# Mutating a minibinder against a DUF1456 domain-containing protein

The starting design is a 79-residue helical minibinder that lays its third helix against the target, a DUF1456 domain-containing protein. Arginines on that helix face target aspartates, and the second helix adds a contact.

Target: MTNNDILRRIRFTFDFNDSKMIEIFGAAELEVTREQVSNWLKKDDDSDFVKIRDIELATFLNGLINVKRGKKEGPQVEPEKRLSNNMVFMKLRIALNLKAEDIVDILKLSGFDVSKHELSSFFRKPDNKHYRECKDQILRNFLQGIQLDIRPESAE

Starting binder: MLKPSPEDEAAFQSIARSMKADFDALVAAGASDKEFDAMFARKLKRVEAMGSPLVFYYENRLRRLRRRQRRELEELRAQ

The two are predicted to dock like this:
């Protein structure tokens, strides 16, 4: 799953227009143009398609947290230069204020069964012996589950 | 960071009580999934109409209630 796929899925799920996308980036102190947003949202075979870098997607997700949860005073979280699926999963969990049982419910909507114990392994630090890599399939099912949770009509 | 006001909390609790009551009525009526979705959409519009600077905080709380209602409905249909 590419960074652009993740961005497109989030934009669709929340029905964000270009102005809202710009606002979200700005909430994490990245000014972007309407053209930059448009080109990141294009399909891979479009001549105007631009790959969104890890740091830009991390910044967007930090902006989403700030918009959904309120921006905290003081030092802002630095966006990651390298963005793993685990980090994307964690940022979405924080932005949507999801408890473990919420995530289990969301994944069930996409047909993916997970225990709370297995789920916790994706949120541990990478140097923890119980850390597990979040595979693309799991992240794809999570994004699909969020879509069905927020836009249930999109299943049809 | 803004804090929830007592007025906003009271308005939200009124919406949440209405959603619980409407859920029970729809269950008793044997309502379709579309009717439950339409009911939730109306409650979400009421949360947005609160005009709160913390609108996403209240939307998240309403969606958590909806997930609890989904679980309850699934359990009732499985009986």
């Amino acid at each position: 799953m590419t960074n652009n796929d993740i961005l497109r899925r989030i934009r669709f799920t929340f029905d964000f227009n270009d102005s809202k996308m710009i606002e979200i980036f700005g909430a994490a102190e990245l000014e972007v143009t309407r053209e930059q947003v448009s080109n990141w949202l294009k399909k891979d075979d479009d001549s105007d398609f631009v790959k969104i870098r890890d740091i830009e997607l991390a910044t967007f997700l930090n902006g989403l947290i700030n918009v959904k949860r309120g921006k905290k005073e003081g030092p802002q979280v630095e966006p990651e230069k390298r963005l793993s699926n685990n980090m994307v999963f964690m940022k979405l969990r924080i932005a949507l204020n999801l408890k473990a049982e919420d995530i289990v419910d969301i994944l069930k909507l996409s047909g993916f069964d997970v225990s709370k114990h297995e789920l916790s392994s994706f949120f541990r630090k990478p140097d923890n012996k119980h850390y597990r890599e979040c595979k693309d399939q799991i992240l794809r099912n999570f994004l699909q589950g969020i879509q069905l949770d927020i836009r249930p009509e999109s299943a049809e | 960071m803004l804090k929830p006001s007592p007025e906003d909390e009271a308005a939200f609790q009124s919406i949440a009580r209405s959603m619980k009551a409407d859920f029970d009525a729809l269950v008793a009526a044997g309502a379709s999934d579309k009717e439950f979705d339409a009911m939730f959409a109306r409650k979400l519009k009421r949360v947005e109409a609160m005009g709160s600077p913390l609108v996403f905080y209240y939307e998240n709380r309403l969606r958590r209630l909806r997930r609890r209602q989904r679980r309850e409905l699934e359990e009732l249909r499985a009986q």

Every structure and binding outcome here is computed, not measured. Mutations are always in the binder, and each mutant is compared with the reference, the best design so far.

## Lysine in place of Arg64, methionine in place of Glu74

Problem: Arg64 forms a salt bridge with target Asp102 and a hydrogen bond to the Asn97 backbone, while Glu74 pairs with target Lys108. What happens when both change?

Solution: The pair is predicted to be harmful. No reliable pose emerges, and either mutation could be responsible.

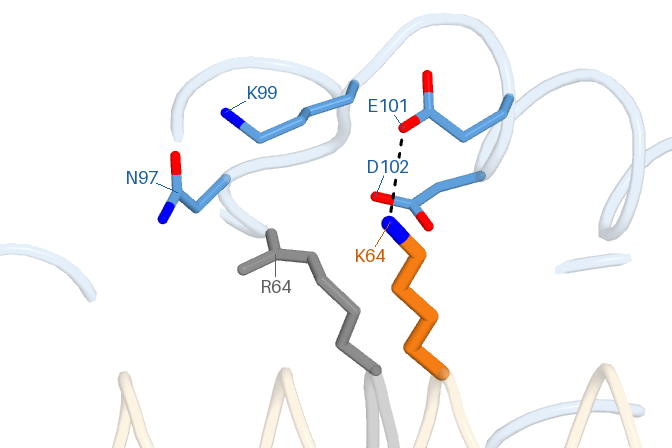
Lysine in place of Arg64 near target Asn97, Lys99 and Asp102, with the old side chain gray, the new orange and the target blue. The close-ups each come from a single predicted structure, whose polar contacts are dashed; only those that persist from model to model count as bonds in the text.

## Alanine in place of Arg67

Problem: Arg67 bridges target Asp102 and Asp149. Can a methyl group stand in?

Solution: The mutant is far inferior by the score, with no dependable placement. Alanine presumably leaves both carboxylates without this partner.

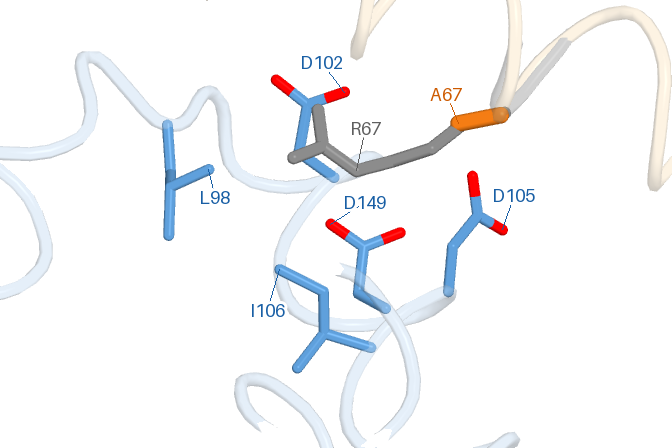
Alanine in place of Arg67, with target Asp102 and Asp149.

## Tyrosine in place of Phe56, leucine in place of Arg70

Problem: Phe56 rests against target Lys68, and Arg70 pairs with target Asp149. What follows from adding a hydroxyl and removing a charge?

Solution: This is predicted to be very harmful, and the pose becomes uncertain. Leucine cannot form the salt bridge, but tyrosine may also contribute.

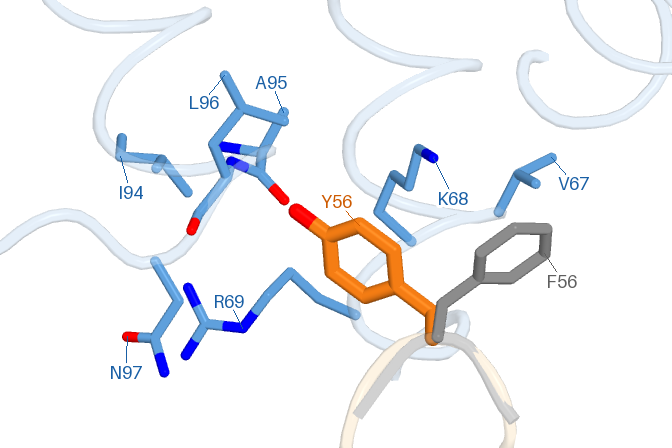
Tyrosine in place of Phe56, with target Val67 and Lys68.

## Glutamine in place of Phe56

Problem: How does a flexible amide compare with the ring lying on target Lys68?

Solution: Glutamine is inferior by the score. With no trustworthy pose, contacts cannot explain why.

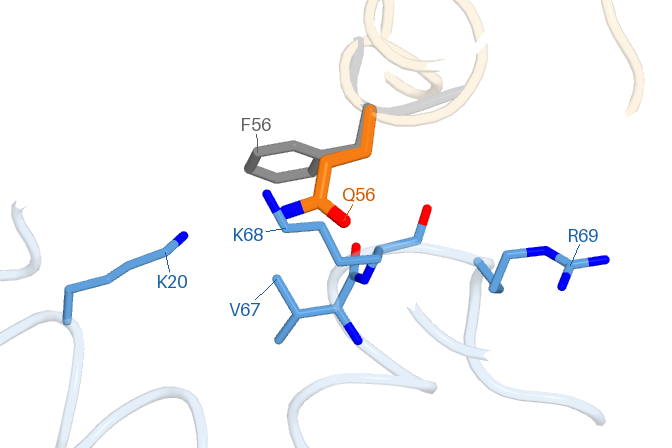
Glutamine in place of Phe56, with target Val67 and Lys68.

## Alanine in place of Phe56, leucine in place of Arg71

Problem: Phe56 touches target Lys68, while Arg71 lies against target Asp105 in a salt bridge. How do smaller hydrocarbons fare?

Solution: By the score they are far inferior, and the binder finds no convincing position. Lost packing, lost charge or both may account for it.

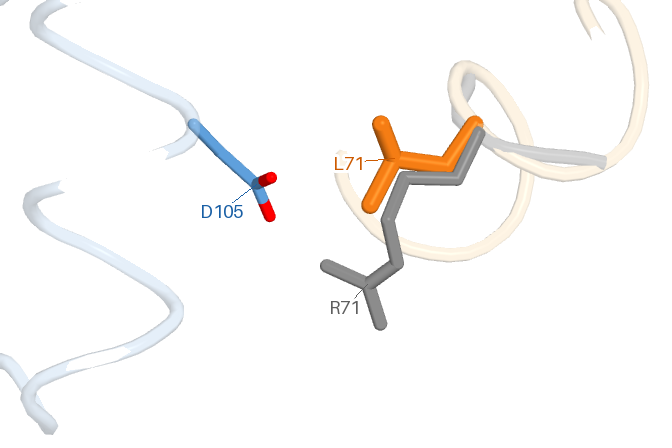
Leucine in place of Arg71, with target Asp105.

## Lysine in place of Glu74

Problem: Glu74 pairs with target Lys108. What does reversing its charge do?

Solution: The reversal is predicted to be harmful. Lys74 makes no lasting contact, plausibly because like charges repel. Elsewhere, binder Asn60 settles against target Leu96, and Arg64 loses its hydrogen bond to the target backbone.

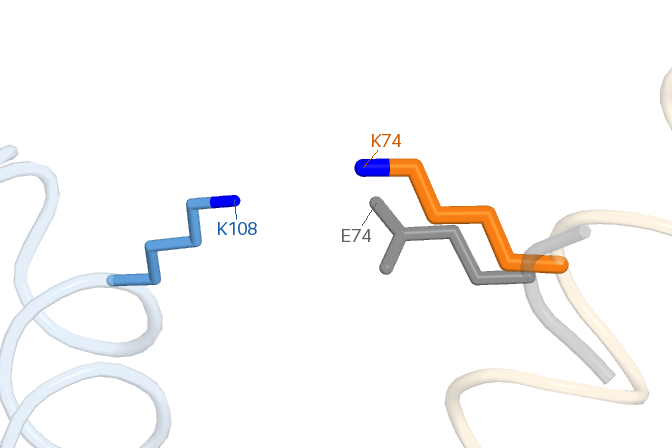
Lysine in place of Glu74, with target Lys108.

## Asparagine in place of Asp37

Problem: Asp37, on the second helix, sits against target Pro152. Does its charge matter?

Solution: The mutation is predicted to be helpful, and this mutant becomes the reference. Asn37 touches the same proline, so contacts alone do not explain the gain. A neutral amide may better suit this acidic stretch of the target.

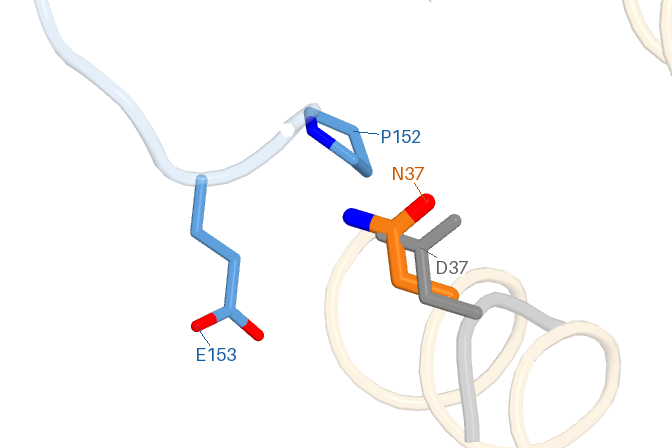
Asparagine in place of Asp37, with target Pro152 and Glu153.

## Glutamine in place of Met1

Problem: Met1 lies in a loop without a stable target contact. What does a polar residue change?

Solution: It is predicted to be harmless, scoring about the same, and is not kept. Gln1 likewise stays clear of the interface.

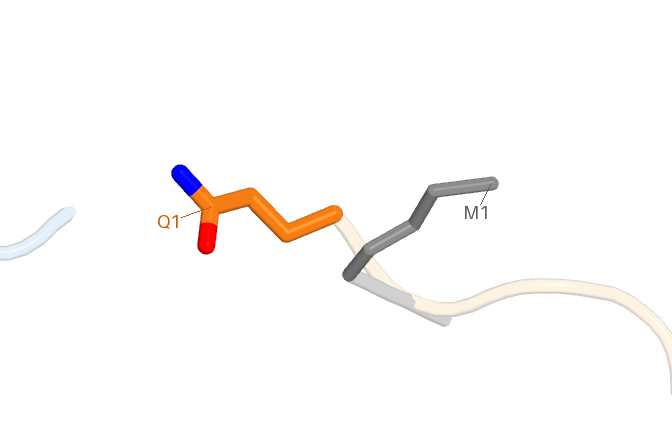
Glutamine in place of Met1, with no target residue near enough to draw.

## Asparagine in place of Phe56, serine in place of Asn60

Problem: Phe56 leans on target Lys68, while Asn60 only grazes target Leu96 and Asn97. What do two shorter, polar side chains do?

Solution: The mutant is far superior by the score and becomes the reference, retaining Asn37. Asn56 still lies against target Lys68 and adds a hydrogen bond to its backbone. Ser60 nestles against target Asn97 and hydrogen-bonds to it. Short polar groups appear to fit these partners, though neither mutation can be credited alone.

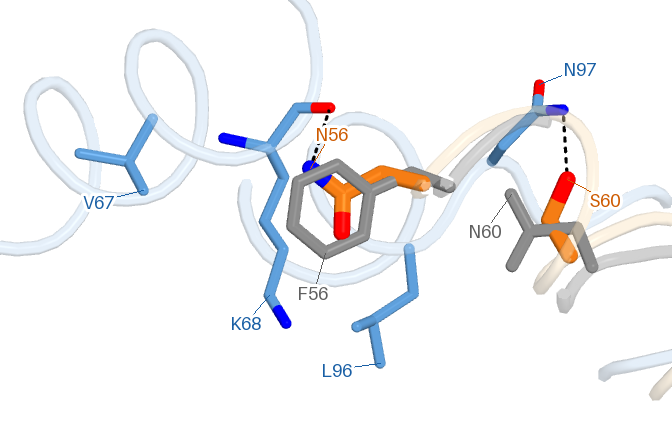
Asparagine in place of Phe56 and serine in place of Asn60, with target Lys68 and Asn97.

## Isoleucine in place of Arg67

Problem: Arg67 now lies against target Asp102, Asp105 and Ile106, still bridging Asp102 and Asp149. Is hydrophobic bulk enough?

Solution: Isoleucine is predicted to be very harmful, leaving no credible pose. As with alanine, losing the salt bridges is the likely cause.

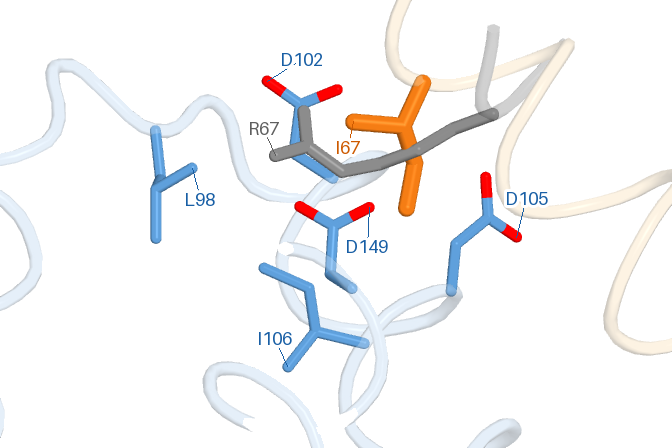
Isoleucine in place of Arg67, with target Asp102, Ile106 and Asp149.

## Threonine in place of Ser60, tyrosine in place of Arg71

Problem: Ser60 hydrogen-bonds to target Asn97, and Arg71 now pairs with target Glu101 and Asp105. How do these hydroxyl-bearing replacements compare?

Solution: Together they are far inferior by the score, and the binder docks differently. Thr60 merely brushes target Asp105, while Tyr71 meets target Leu96 and Ile150 and hydrogen-bonds to Asp149. These contacts apparently do not repay those lost.

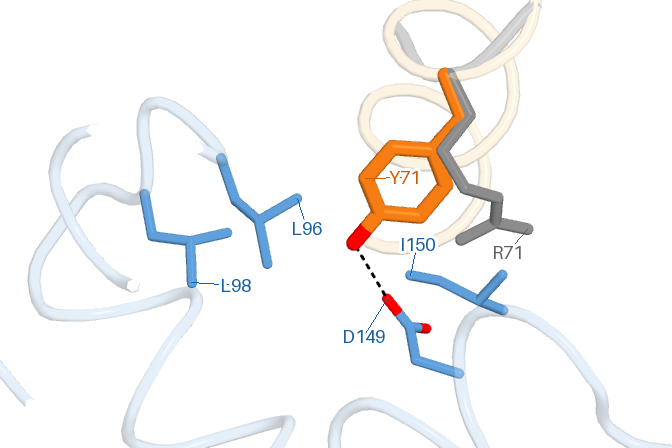
Tyrosine in place of Arg71, with target Leu96, Asp149 and Ile150.

## Lysine in place of Arg66

Problem: Arg66 hydrogen-bonds to the backbone of target Asp149. Can another cation serve?

Solution: The swap is predicted to be very harmful. The binder adopts another pose, with Lys66 scarcely reaching target Lys99. The backbone bond may depend on arginine's length and geometry.

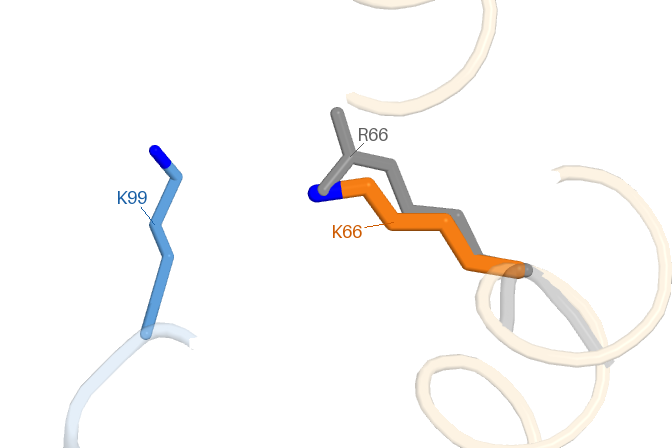
Lysine in place of Arg66, with target Lys99.

## Tyrosine in place of Ser60

Problem: Ser60 sits against target Asn97, hydrogen-bonded to it. What if its hydroxyl is carried on a ring?

Solution: The score rates this far inferior, and no firm pose results. The ring is probably too large for so close an approach.

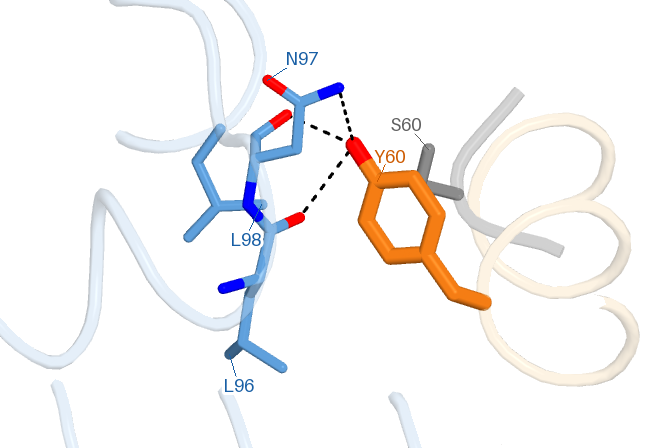
Tyrosine in place of Ser60, with target Leu96 and Asn97.

## Histidine in place of Arg64, asparagine in place of Arg67

Problem: Both arginines pair with target Asp102. Arg64 also reaches target Asn97 and Lys99, and Arg67 reaches Asp149. Can other hydrogen-bond donors substitute?

Solution: The combination is predicted to be very harmful, with placement unresolved. Both replacements are shorter and largely neutral, which likely undoes the charge pairing.

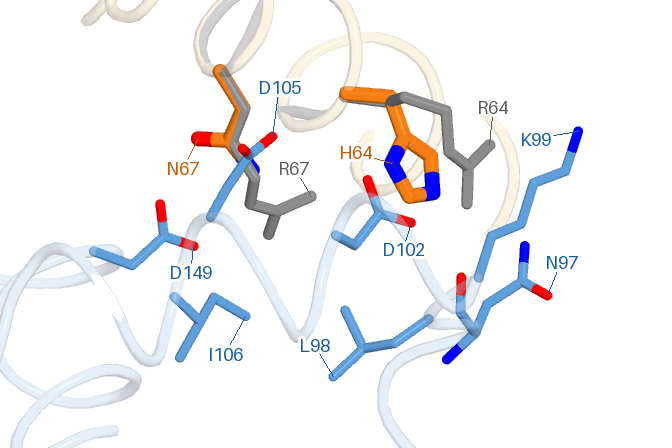
Histidine in place of Arg64 and asparagine in place of Arg67, with target Asn97, Asp102 and Asp149.

## Lysine in place of Arg67

Problem: Arg67 spans target Asp102 and Asp149. Is positive charge sufficient?

Solution: Lysine is far inferior by the score and yields no reliable pose. Arginine's broad guanidinium group can probably engage two carboxylates in a way that lysine's single amine cannot.

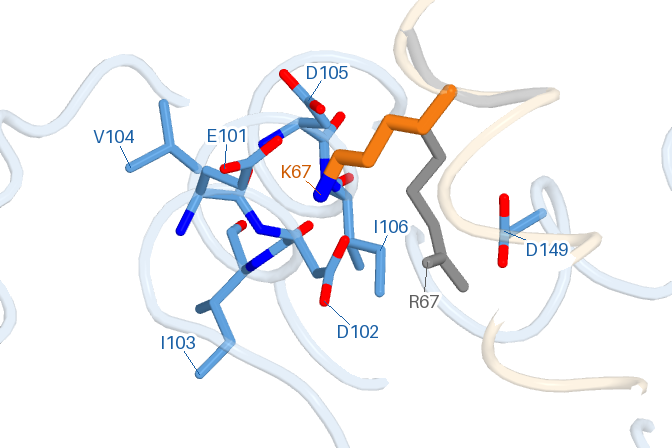
Lysine in place of Arg67, with target Asp102 and Asp149.

## Tyrosine in place of Arg64, leucine in place of Arg67

Problem: These arginines share target Asp102 and lie against target Lys99 and Ile106, respectively. How do greasier side chains fare?

Solution: They are predicted to be very harmful, and docking is uncertain. Their effects cannot be separated, but the result matches every other loss of Arg67.

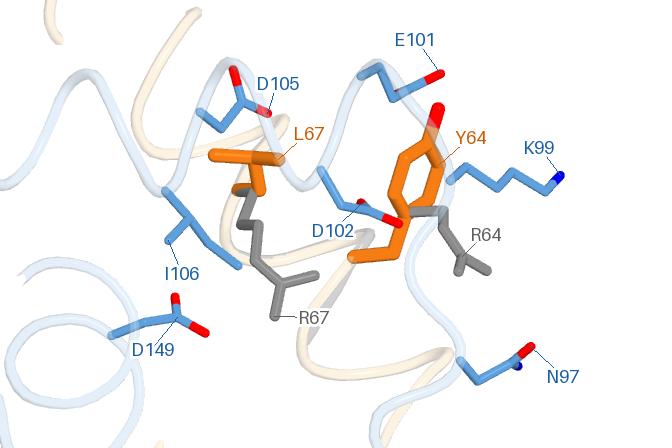
Tyrosine in place of Arg64 and leucine in place of Arg67, with target Lys99, Asp102 and Ile106.

## Tyrosine in place of Arg68

Problem: Arg68 forms a salt bridge with target Glu101. What does an aromatic ring offer here?

Solution: By the score the mutant is far inferior. In a changed pose, Tyr68 touches target Leu96 and Ile150 and hydrogen-bonds to Asp149, much as Tyr71 did. That patch may draw an exposed ring into a less favorable arrangement.

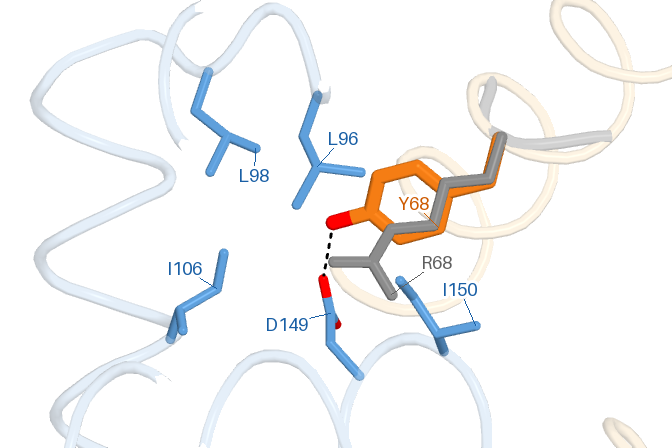
Tyrosine in place of Arg68, with target Leu96, Asp149 and Ile150.

## Serine in place of Arg64

Problem: Arg64 engages target Asp102 and the Asn97 backbone, but lies near the like-charged target Lys99. What does a small neutral residue do?

Solution: Serine is predicted to be harmful. It hydrogen-bonds to target Asp102 but loses the salt bridge and backbone bond, which seem to outweigh any repulsion relieved.

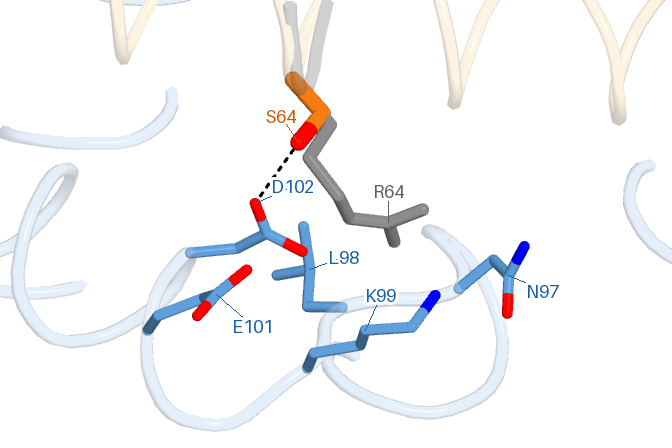
Serine in place of Arg64, with target Asn97, Lys99 and Asp102.

## What this target wants

The best design has asparagine in place of Asp37, asparagine in place of Phe56 and serine in place of Asn60. It is far superior to the start by the score, with a confidently predicted interface.

Final binder: MLKPSPEDEAAFQSIARSMKADFDALVAAGASDKEFNAMFARKLKRVEAMGSPLVNYYESRLRRLRRRQRRELEELRAQ

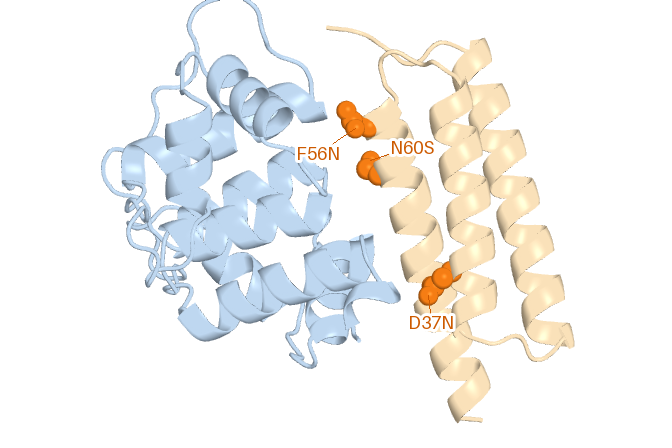
The final complex, target pale blue and binder pale orange, with mutated side chains as orange spheres.

The predictions favor an arginine-rich helix facing the target's acidic surface. Binder Arg67, between target Asp102 and Asp149, has the strongest support. Arg64 at target Asp102 and Asn97, Arg66 at the Asp149 backbone and Arg68 at Glu101 also suffer when replaced singly. Arg70 and Arg71 add salt bridges but are changed only in double mutants, and Arg63, resting on target Ile150, is untested.

Around these charges, the predictions favor compact, neutral polar residues: Asn37 at target Pro152, and the pairing of Asn56 at target Lys68 with Ser60 at target Asn97. They disfavor a large ring at binder position 60 or 68, lysine at 66, 67 or 74, and trading the arginines' salt bridges for hydrophobic contact.